Biochemist: Our target is a cyclic nucleotide-binding domain-containing protein from Roseicyclus sp.: MRKDDILGLNLDHYPRQSFGAGDVVLSDGSETDRMLVVIDGRLGIDRVSKPLGPGDIVKSIEFFGASHYAGEVRGRGPGQVAVLPRGAVRACLDAQGAMTWNLACALAIEAIAASKEHA

The starting binder is a nanobody: QVQLQESGGGLVQPGGSLRLSCAASGSIENIEAMGWYRQTPGNQRELVATIIVGILPLYADSLKGRFTISRENAENTVYLQMNSLKPEDTAIYYCKYISPGPNNTLVPYWGQGTQVTVSS

In silico complex, binder last:
């Protein structure tokens, strides 16, 4: 398993959550207290978007820019996600530079605001 | 002092693909983020995708899966691969580069934009 390059983190050091087809992997309105990264399998974000696959970060805009996730994410078959605590993600970005975490959050907040104005 | 050169735009049929590139030149120091925004008439620029410090891609949620951002390590260049293009993807696509500034500030730079038109 070579997913340890995401954010420069060794994903083998973090818990895994297995899922099957139709399993709720992320509930609407849950807190953004952890980041999910697909290790294996596919996740559906909605009925029209392409599923997420290995290496993809689940709803990264909401993770960085909101206090709660919007929408539900379900398995499209068997697979696994790595579960990275928010503090671990922050530590990774803080190691990259003094402003890196704040930049990620600011860009995500901006993106959320822009999408609501265009909706 | 920093110049951004976008290329790869043009006219394409629905379902087609385009690959945009943006090369940064001039007084390039560290790159905090480099990526793409787009703008349709009457609307503000919106995020398409950006790579933060070369390791964290952020995508607009609706574009994830169809669009892929990548960075070429040796040339301060980012690419946007756009697949399964739809008429609503028609826009001017702008490259944006963010560098560090004094006192822990961030300085944005914008390219001049490249037109993407998705039409039958």
């Amino acid at each position: 398993m070579r997913k340890d390059d995401i954010l420069g983190l060794n994903l083998d050091h973090y818990p895994r959550q297995s899922f099957g087809a139709g399993d709720v992997v992320l509930s609407d309105g849950s807190e953004t207290d952890r980041m999910l990264v697909v290790i294996d399998g596919r996740l559906g974000i909605d009925r029209v978007s392409k599923p997420l696959g290995p290496g993809d970060i689940v709803k990264s805009i909401e993770f960085f820019g909101a206090s709660h996730y919007a929408g539900e994410v379900r398995g499209r078959g068997p697979g696994q996600v790595a579960v990275l605590p928010r503090g671990a993600v922050r530590a990774c970005l803080d190691a990259q530079g003094a402003m890196t975490w704040n930049l990620a959050c600011a860009l995500a907040i901006e993106a959320i605001a822009a999408s609501k104005e265009h909706a | 002092q920093v110049q951004l050169q976008e290329s790869g735009g043009g006219l394409v049929q629905p379902g087609g693909s385009l690959r945009l590139s943006c090369a940064a030149s001039g007084s390039i120091e560290n790159i905090e983020a480099m990526g793409w925004y787009r703008q349709t008439p009457g609307n503000q620029r919106e995020l398409v995708a950006t790579i933060i410090v070369g390791i964290l891609p952020l995508y607009a949620d609706s574009l994830k899966g169809r669009f892929t951002i990548s960075r070429e390590n040796a040339e301060n260049t980012v690419y946007l691969q756009m697949n399964s293009l739809k008429p609503e993807d028609t826009a001017i696509y702008y490259c944006k580069y963010i560098s560090p500034g004094p006192n822990n500030t961030l300085v944005p730079y914008w390219g001049q934009g490249t037109q993407v038109t998705v039409s039958s």

How does it sit?

Structural biologist: Every structure and binding outcome we discuss is a computed prediction, with nothing measured. Numbering is sequential along each chain, with no antibody scheme.

The binder's CDR2 loop lies against a largely helical, hydrophobic surface. Its Ile52 meets target Ala104 and Leu107, its Val53 target Gln96 and Thr100, and its Ile55 target Leu7 and Gln96. Binder Leu56 nestles among target Leu7, Phe64 and Leu93, and binder Leu58 shares that phenylalanine. CDR3 covers target Met99 and Leu103, while framework Lys64 forms a salt bridge with target Asp56. This is our first template, the design each round must beat.

Biochemist: Which direction does binding move with Tyr59Phe + Asn103Arg?

Structural biologist: Upward, in the prediction, so both changes enter the template. In CDR2, Tyr59 only grazes the target, whereas Phe59, lacking the hydroxyl, makes a backbone hydrogen bond to target Ser60. Binder Leu58 also gains target Ser60 and Ala104. CDR3 position 103 has no lasting contact either way. CDR2 may settle more closely, but neither change can be credited alone.

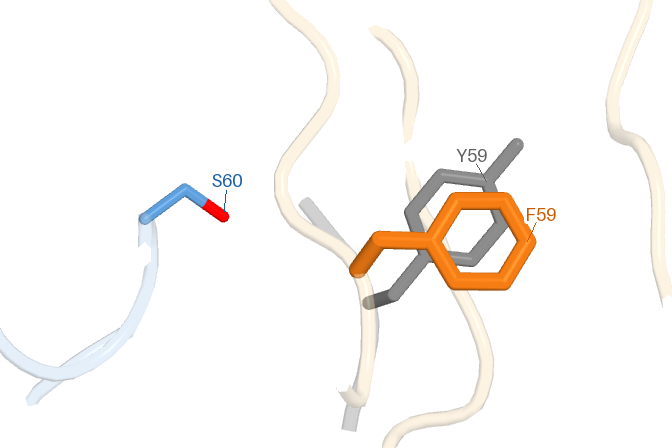
Tyr59Phe beside target Ser60, with the old side chain gray, the new one orange and the target residue blue. Throughout, dashed lines are the polar contacts of just the one model drawn; some don't hold up in repeat predictions, and the text doesn't count them.

Biochemist: Does Thr105Ser push affinity up or down?

Structural biologist: Neither, as modelled, and the template stays. Thr105 in CDR3 only brushes target Met99, and serine has no stable contact, so the missing methyl group probably matters little.

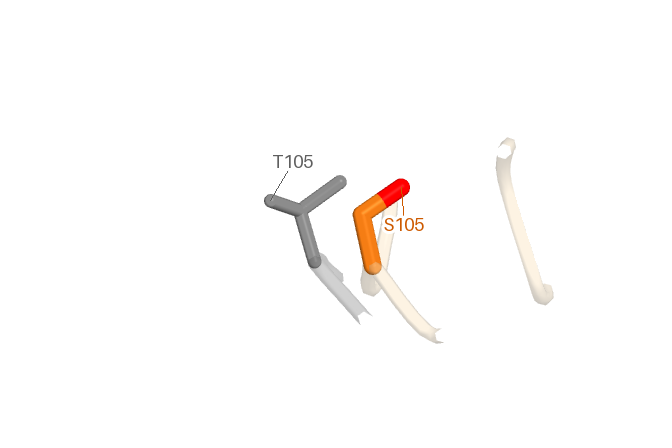
Thr105Ser, with no target residue close enough to draw.

Biochemist: Compared with the template, does Pro100Ala improve binding?

Structural biologist: No, predicted binding declines sharply. This CDR3 proline lightly touches target Met99, and alanine loses that touch. Binder Val53 also leaves target Gln96 and Thr100. Alanine may be too small to support the loop here.

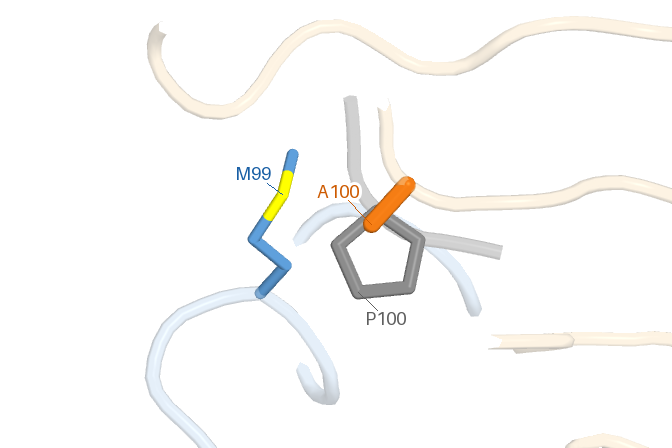
Pro100Ala with target Met99.

Biochemist: Gly54Ser + Pro100Leu: keep or toss?

Structural biologist: Keep; computed binding improves, and this becomes the template. Binder Leu100 rests against target Met99, which proline hardly reaches, and binder Asn104 joins it. CDR2 position 54 has no steady partner before or after. A larger hydrophobic side chain plausibly suits methionine, though the serine could contribute indirectly.

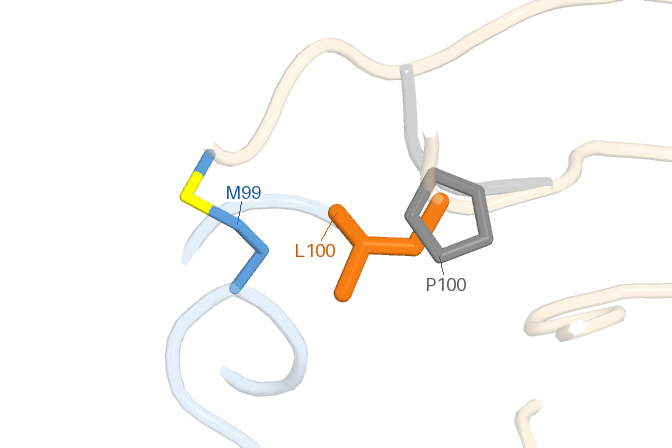
Pro100Leu with target Met99.

Biochemist: I only have budget for improvements. Does Ile52Trp qualify?

Structural biologist: It doesn't; predicted binding falls a long way. Tryptophan keeps this CDR2 position's contacts with target Ala104 and Leu107 and adds Ile61 and Phe64. But the nanobody shifts, and framework Gln44 and Leu47 lose target Glu117 and Ala111, respectively. The ring seems too bulky, gaining local contact at the expense of the overall fit.

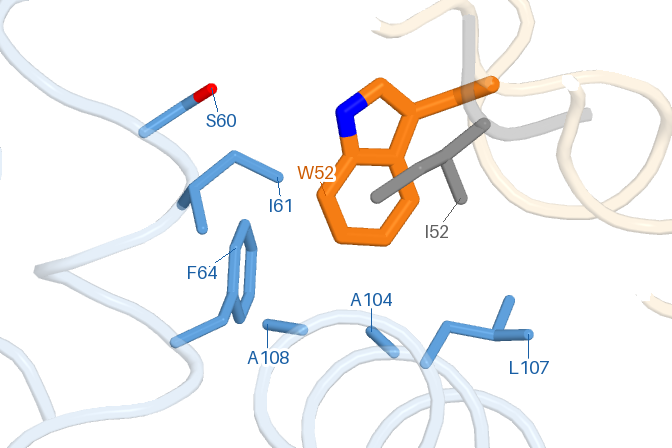
Ile52Trp among target Ile61, Phe64, Ala104 and Leu107, with the old binder laid onto the new pose.

Biochemist: What verdict would you give Leu58Arg + Leu100Glu?

Structural biologist: Very unfavourable; expected binding drops steeply. In the template, Leu58 meets target Ser60, Phe64 and Ala104, and Leu100 meets target Met99. The variant cannot be placed reliably, so its contacts are unknown. Charges probably suit these greasy patches poorly, but this round cannot divide the blame.

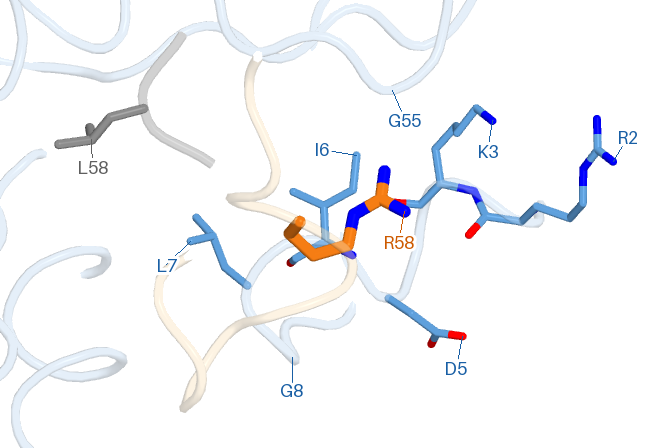
Leu58Arg laid onto the earlier design's pose, near target residues including Asp5, Ile6 and Leu7.

Biochemist: Which way does binding move with Leu58Ile?

Structural biologist: Far downward, by prediction. Isoleucine touches target Ile61 in place of Ser60, Phe64 and Ala104, and framework Leu47 loses its own contact with target Ile61. Isoleucine is similarly hydrophobic but branches nearer the backbone, which suggests that shape matters here.

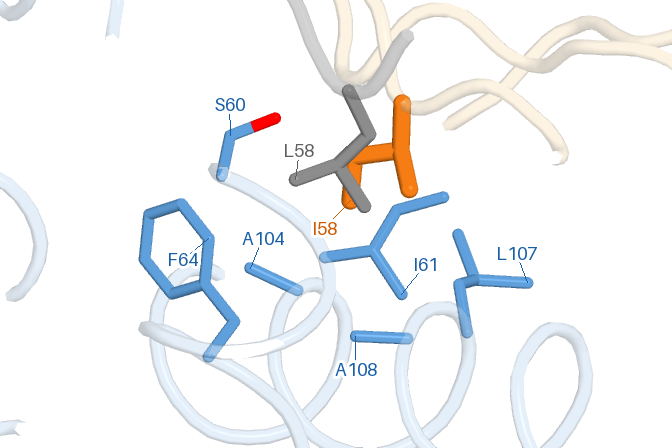
Leu58Ile with target residues including Ser60, Ile61, Phe64 and Ala104.

Biochemist: In your opinion, does Leu58Gly raise or lower affinity?

Structural biologist: It lowers modelled affinity greatly. Without a side chain, binder position 58 holds nothing, the pose moves, and framework Gln44 loses its hydrogen bond to target Glu117. Leucine may help position the whole nanobody.

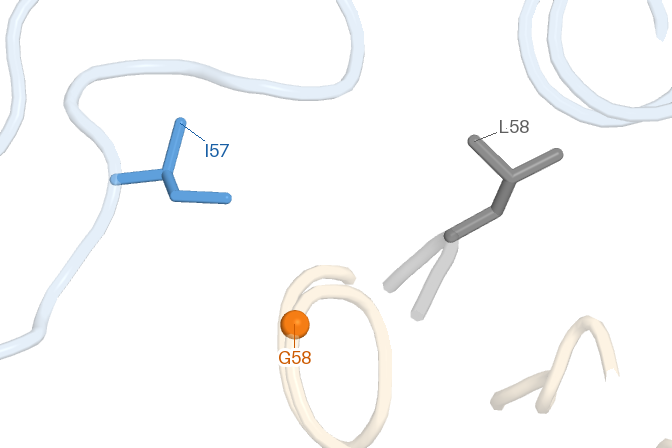
Leu58Gly near target Ile57, with the old binder laid onto the new pose.

Biochemist: Does the Ile55Gln version bind better than the template?

Structural biologist: No, predicted binding declines. Ile55 in CDR2 leans on target Leu7 and Gln96, whereas glutamine finds no lasting partner. A polar amide is probably a poor substitute for hydrocarbon beside that leucine.

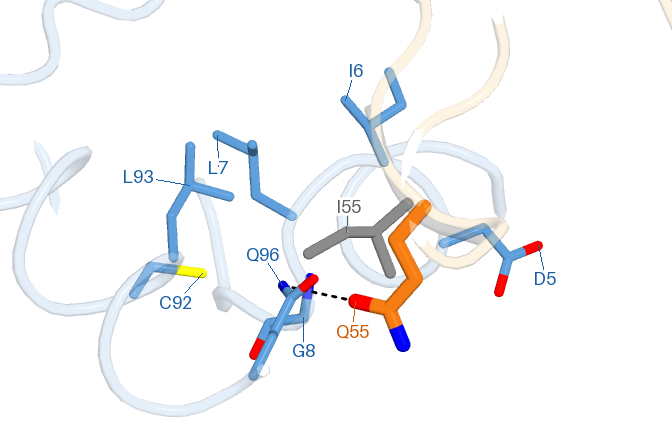
Ile55Gln with target residues including Leu7, Leu93 and Gln96.

Biochemist: Thr105Ser, now on the present template: keep or toss?

Structural biologist: Either; computed binding is essentially unaffected, so threonine stays. Neither side chain holds the target. Binder Ile52 loses target Leu107, apparently at little cost.

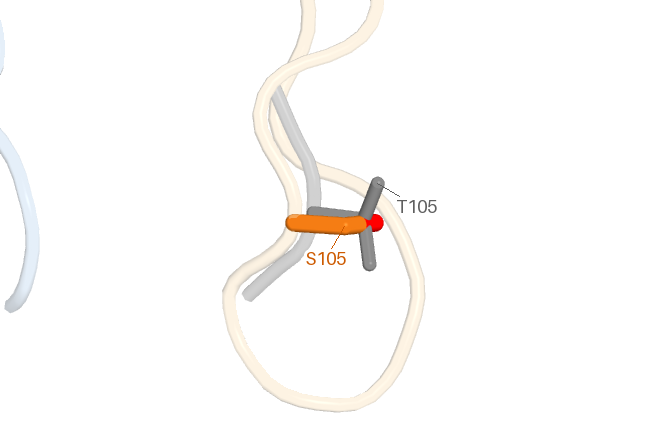
Thr105Ser, with no target residue within drawing range.

Biochemist: Does Leu100Ile earn a place in the budget?

Structural biologist: It doesn't; predicted binding is flat. Both side chains lie against target Met99. Unlike binder position 58, this site seems to accept either branching pattern, provided the hydrophobic bulk remains.

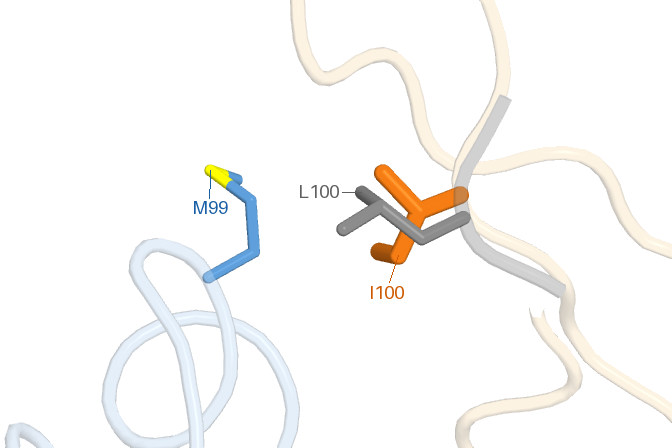
Leu100Ile with target Met99.

Biochemist: Your verdict on Asn104Thr?

Structural biologist: Neutral; modelled binding is level. Either small polar residue at this CDR3 position touches target Met99, so the contact apparently doesn't require asparagine's amide.

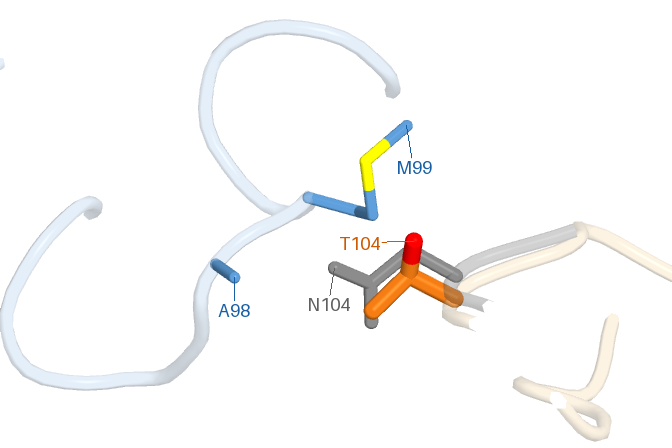
Asn104Thr with target Ala98 and Met99.

Biochemist: Where does binding go with Phe59Leu + Leu106Ile?

Structural biologist: Nowhere; the prediction stays about flat. Binder position 59 loses its backbone hydrogen bond to target Ser60, and CDR3 position 106 lets go of target Met99 and Leu103. Framework Lys64 trades its salt bridge for a hydrogen bond to the backbone of target Ile57, and framework Tyr37 bonds to target Glu110. Such gains may offset the losses.

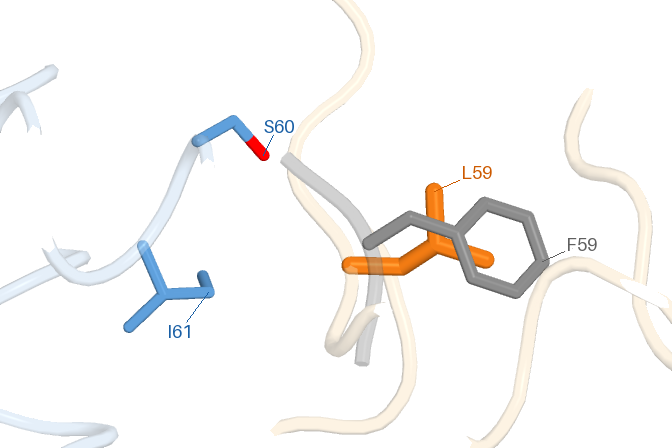
Phe59Leu with target Ser60 and Ile61.

Biochemist: Would Leu106Met push affinity up or down?

Structural biologist: Neither direction, the prediction suggests. Methionine keeps target Leu103 but gives up Met99. Binder Leu100 and Asn104 also cover that residue, perhaps making the loss tolerable.

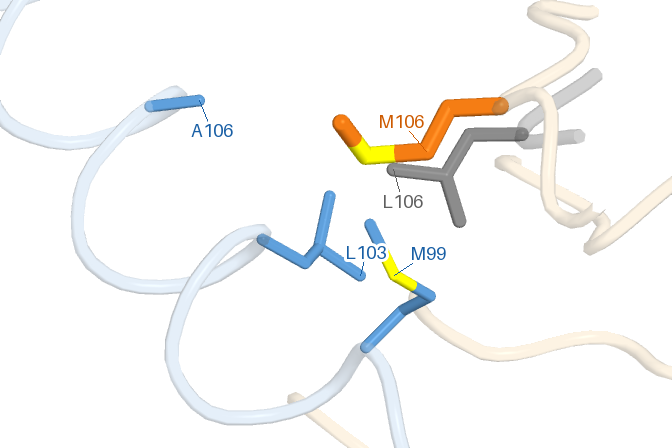
Leu106Met with target Met99, Leu103 and Ala106.

Biochemist: Against the template, is binding improved by Val53Leu + Leu58Arg?

Structural biologist: No, it is predicted to be far weaker. The template's Val53 touches target Gln96, and its Leu58 sits by target Phe64. No dependable pose emerges for the variant. I suspect the arginine, given the other replacements of Leu58, but Val53Leu isn't tested alone.

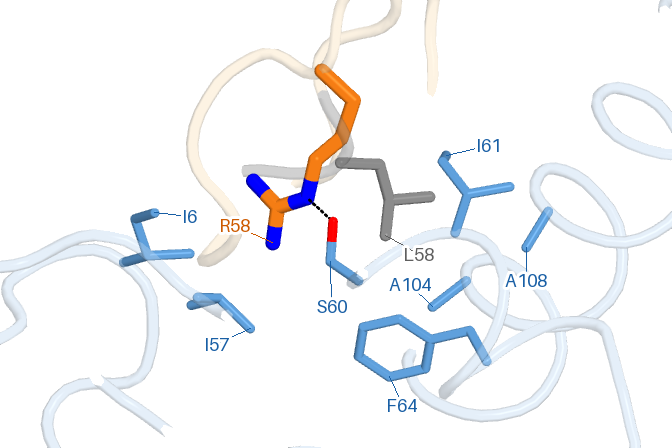
Leu58Arg with target residues including Ser60, Ile61, Phe64 and Ala104.

Biochemist: Leu56Ser + Leu58Ile: keep or toss?

Structural biologist: Toss; computed binding worsens greatly. Small, polar Ser56 loses leucine's hold on target Leu7, Phe64 and Leu93. The binder shifts, and its Ile58 ends up against target Ile6, Leu7 and Ile57. Leu58Ile is already very damaging alone, so the serine's share is uncertain.

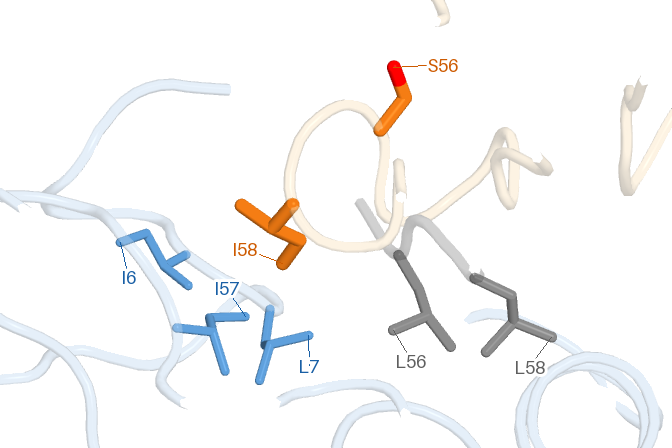
Leu56Ser + Leu58Ile near target Ile6, Leu7 and Ile57, with the old binder laid onto the new pose.

Biochemist: Does Pro57Thr qualify for the budget?

Structural biologist: It qualifies; predicted binding goes up, giving a new template. This CDR2 proline skims target Ile57 and Ser60, and threonine only skims Ser60, so direct contacts don't explain the gain. Binder Ile55 now reaches target Leu93, while binder Ile52 loses target Leu107. Removing proline's rigid ring may let the loop adjust.

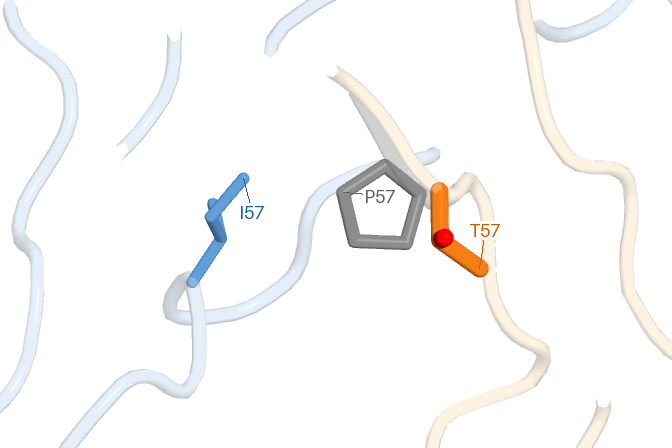
Pro57Thr with target Ile57.

Biochemist: What is the verdict on Ile55Arg + Leu58Ala?

Structural biologist: Strongly unfavourable; expected binding plunges. The template's Ile55 contacts target Leu7, Leu93 and Gln96, and its Leu58 target Ser60 and Phe64. The variant has no trustworthy placement. Adding charge at one hydrophobic site and removing bulk at another could both hurt.

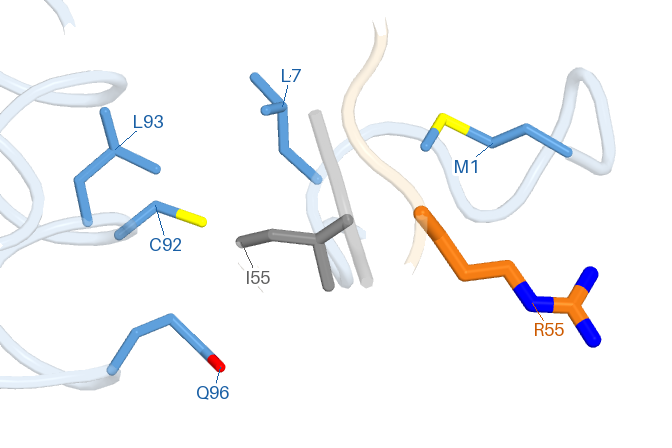
Ile55Arg laid onto the earlier design's pose, near target residues including Leu7, Leu93 and Gln96.

Biochemist: Which direction does binding move with Leu58Arg alone?

Structural biologist: Steeply downward, as modelled. Arginine gives up target Ser60 and Phe64 and finds no stable replacement. The pose changes, with binder Ile55 losing target Gln96 and binder Leu56 losing target Leu7. This change suffices to do the damage, presumably because a long, charged side chain cannot fit where leucine does.

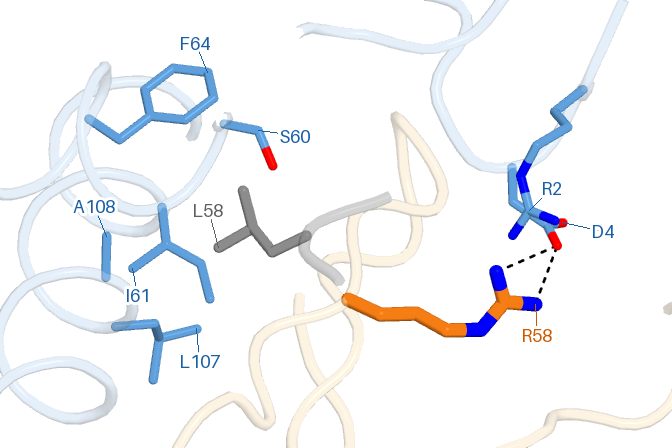
Leu58Arg with target residues including Ser60, Ile61, Phe64 and Leu107.

Biochemist: Which design comes out best overall?

Structural biologist: The one carrying Gly54Ser + Pro57Thr + Tyr59Phe + Pro100Leu + Asn103Arg. It is predicted to bind far better than the start, with a confidently modelled interface. Its sequence is: QVQLQESGGGLVQPGGSLRLSCAASGSIENIEAMGWYRQTPGNQRELVATIIVSILTLFADSLKGRFTISRENAENTVYLQMNSLKPEDTAIYYCKYISLGPRNTLVPYWGQGTQVTVSS

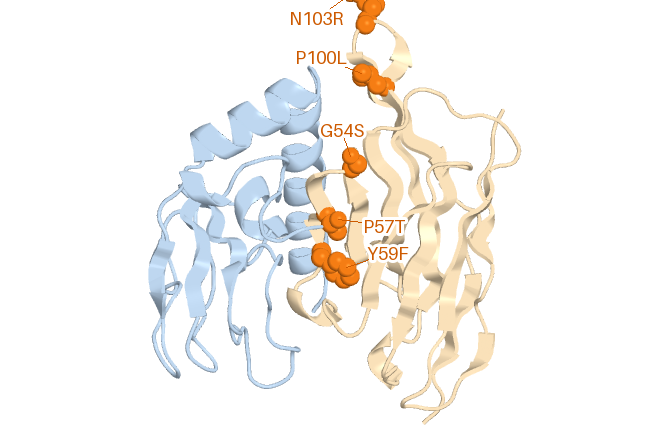
The whole final complex, with the target pale blue, the binder pale orange and side chains that differ from the start as orange spheres.

Biochemist: So what does this target want from a binder?

Structural biologist: The predictions favor a closely fitted, hydrophobic CDR2. The clearest preference is leucine at binder position 58, against target Ser60 and Phe64. Binder Ile55 and Leu56 cover target Leu7 and Leu93, although Leu56 is never changed alone. Binder position 52, by target Ala104, does much better with isoleucine than tryptophan.

CDR3 looks more forgiving. Leucine or isoleucine at its position 100 suits target Met99, and its positions 104 to 106 tolerate conservative changes. Around this core, binder Phe59 makes a backbone hydrogen bond to target Ser60, and binder Lys64 and Lys96 pair with target Asp56 and Glu110, though neither lysine is varied.

The predictions also favor threonine over proline at binder position 57. They argue against alanine at 100, a polar side chain at 55, a bulky ring at 52 and, most consistently, charging, shrinking or rebranching the binder's Leu58.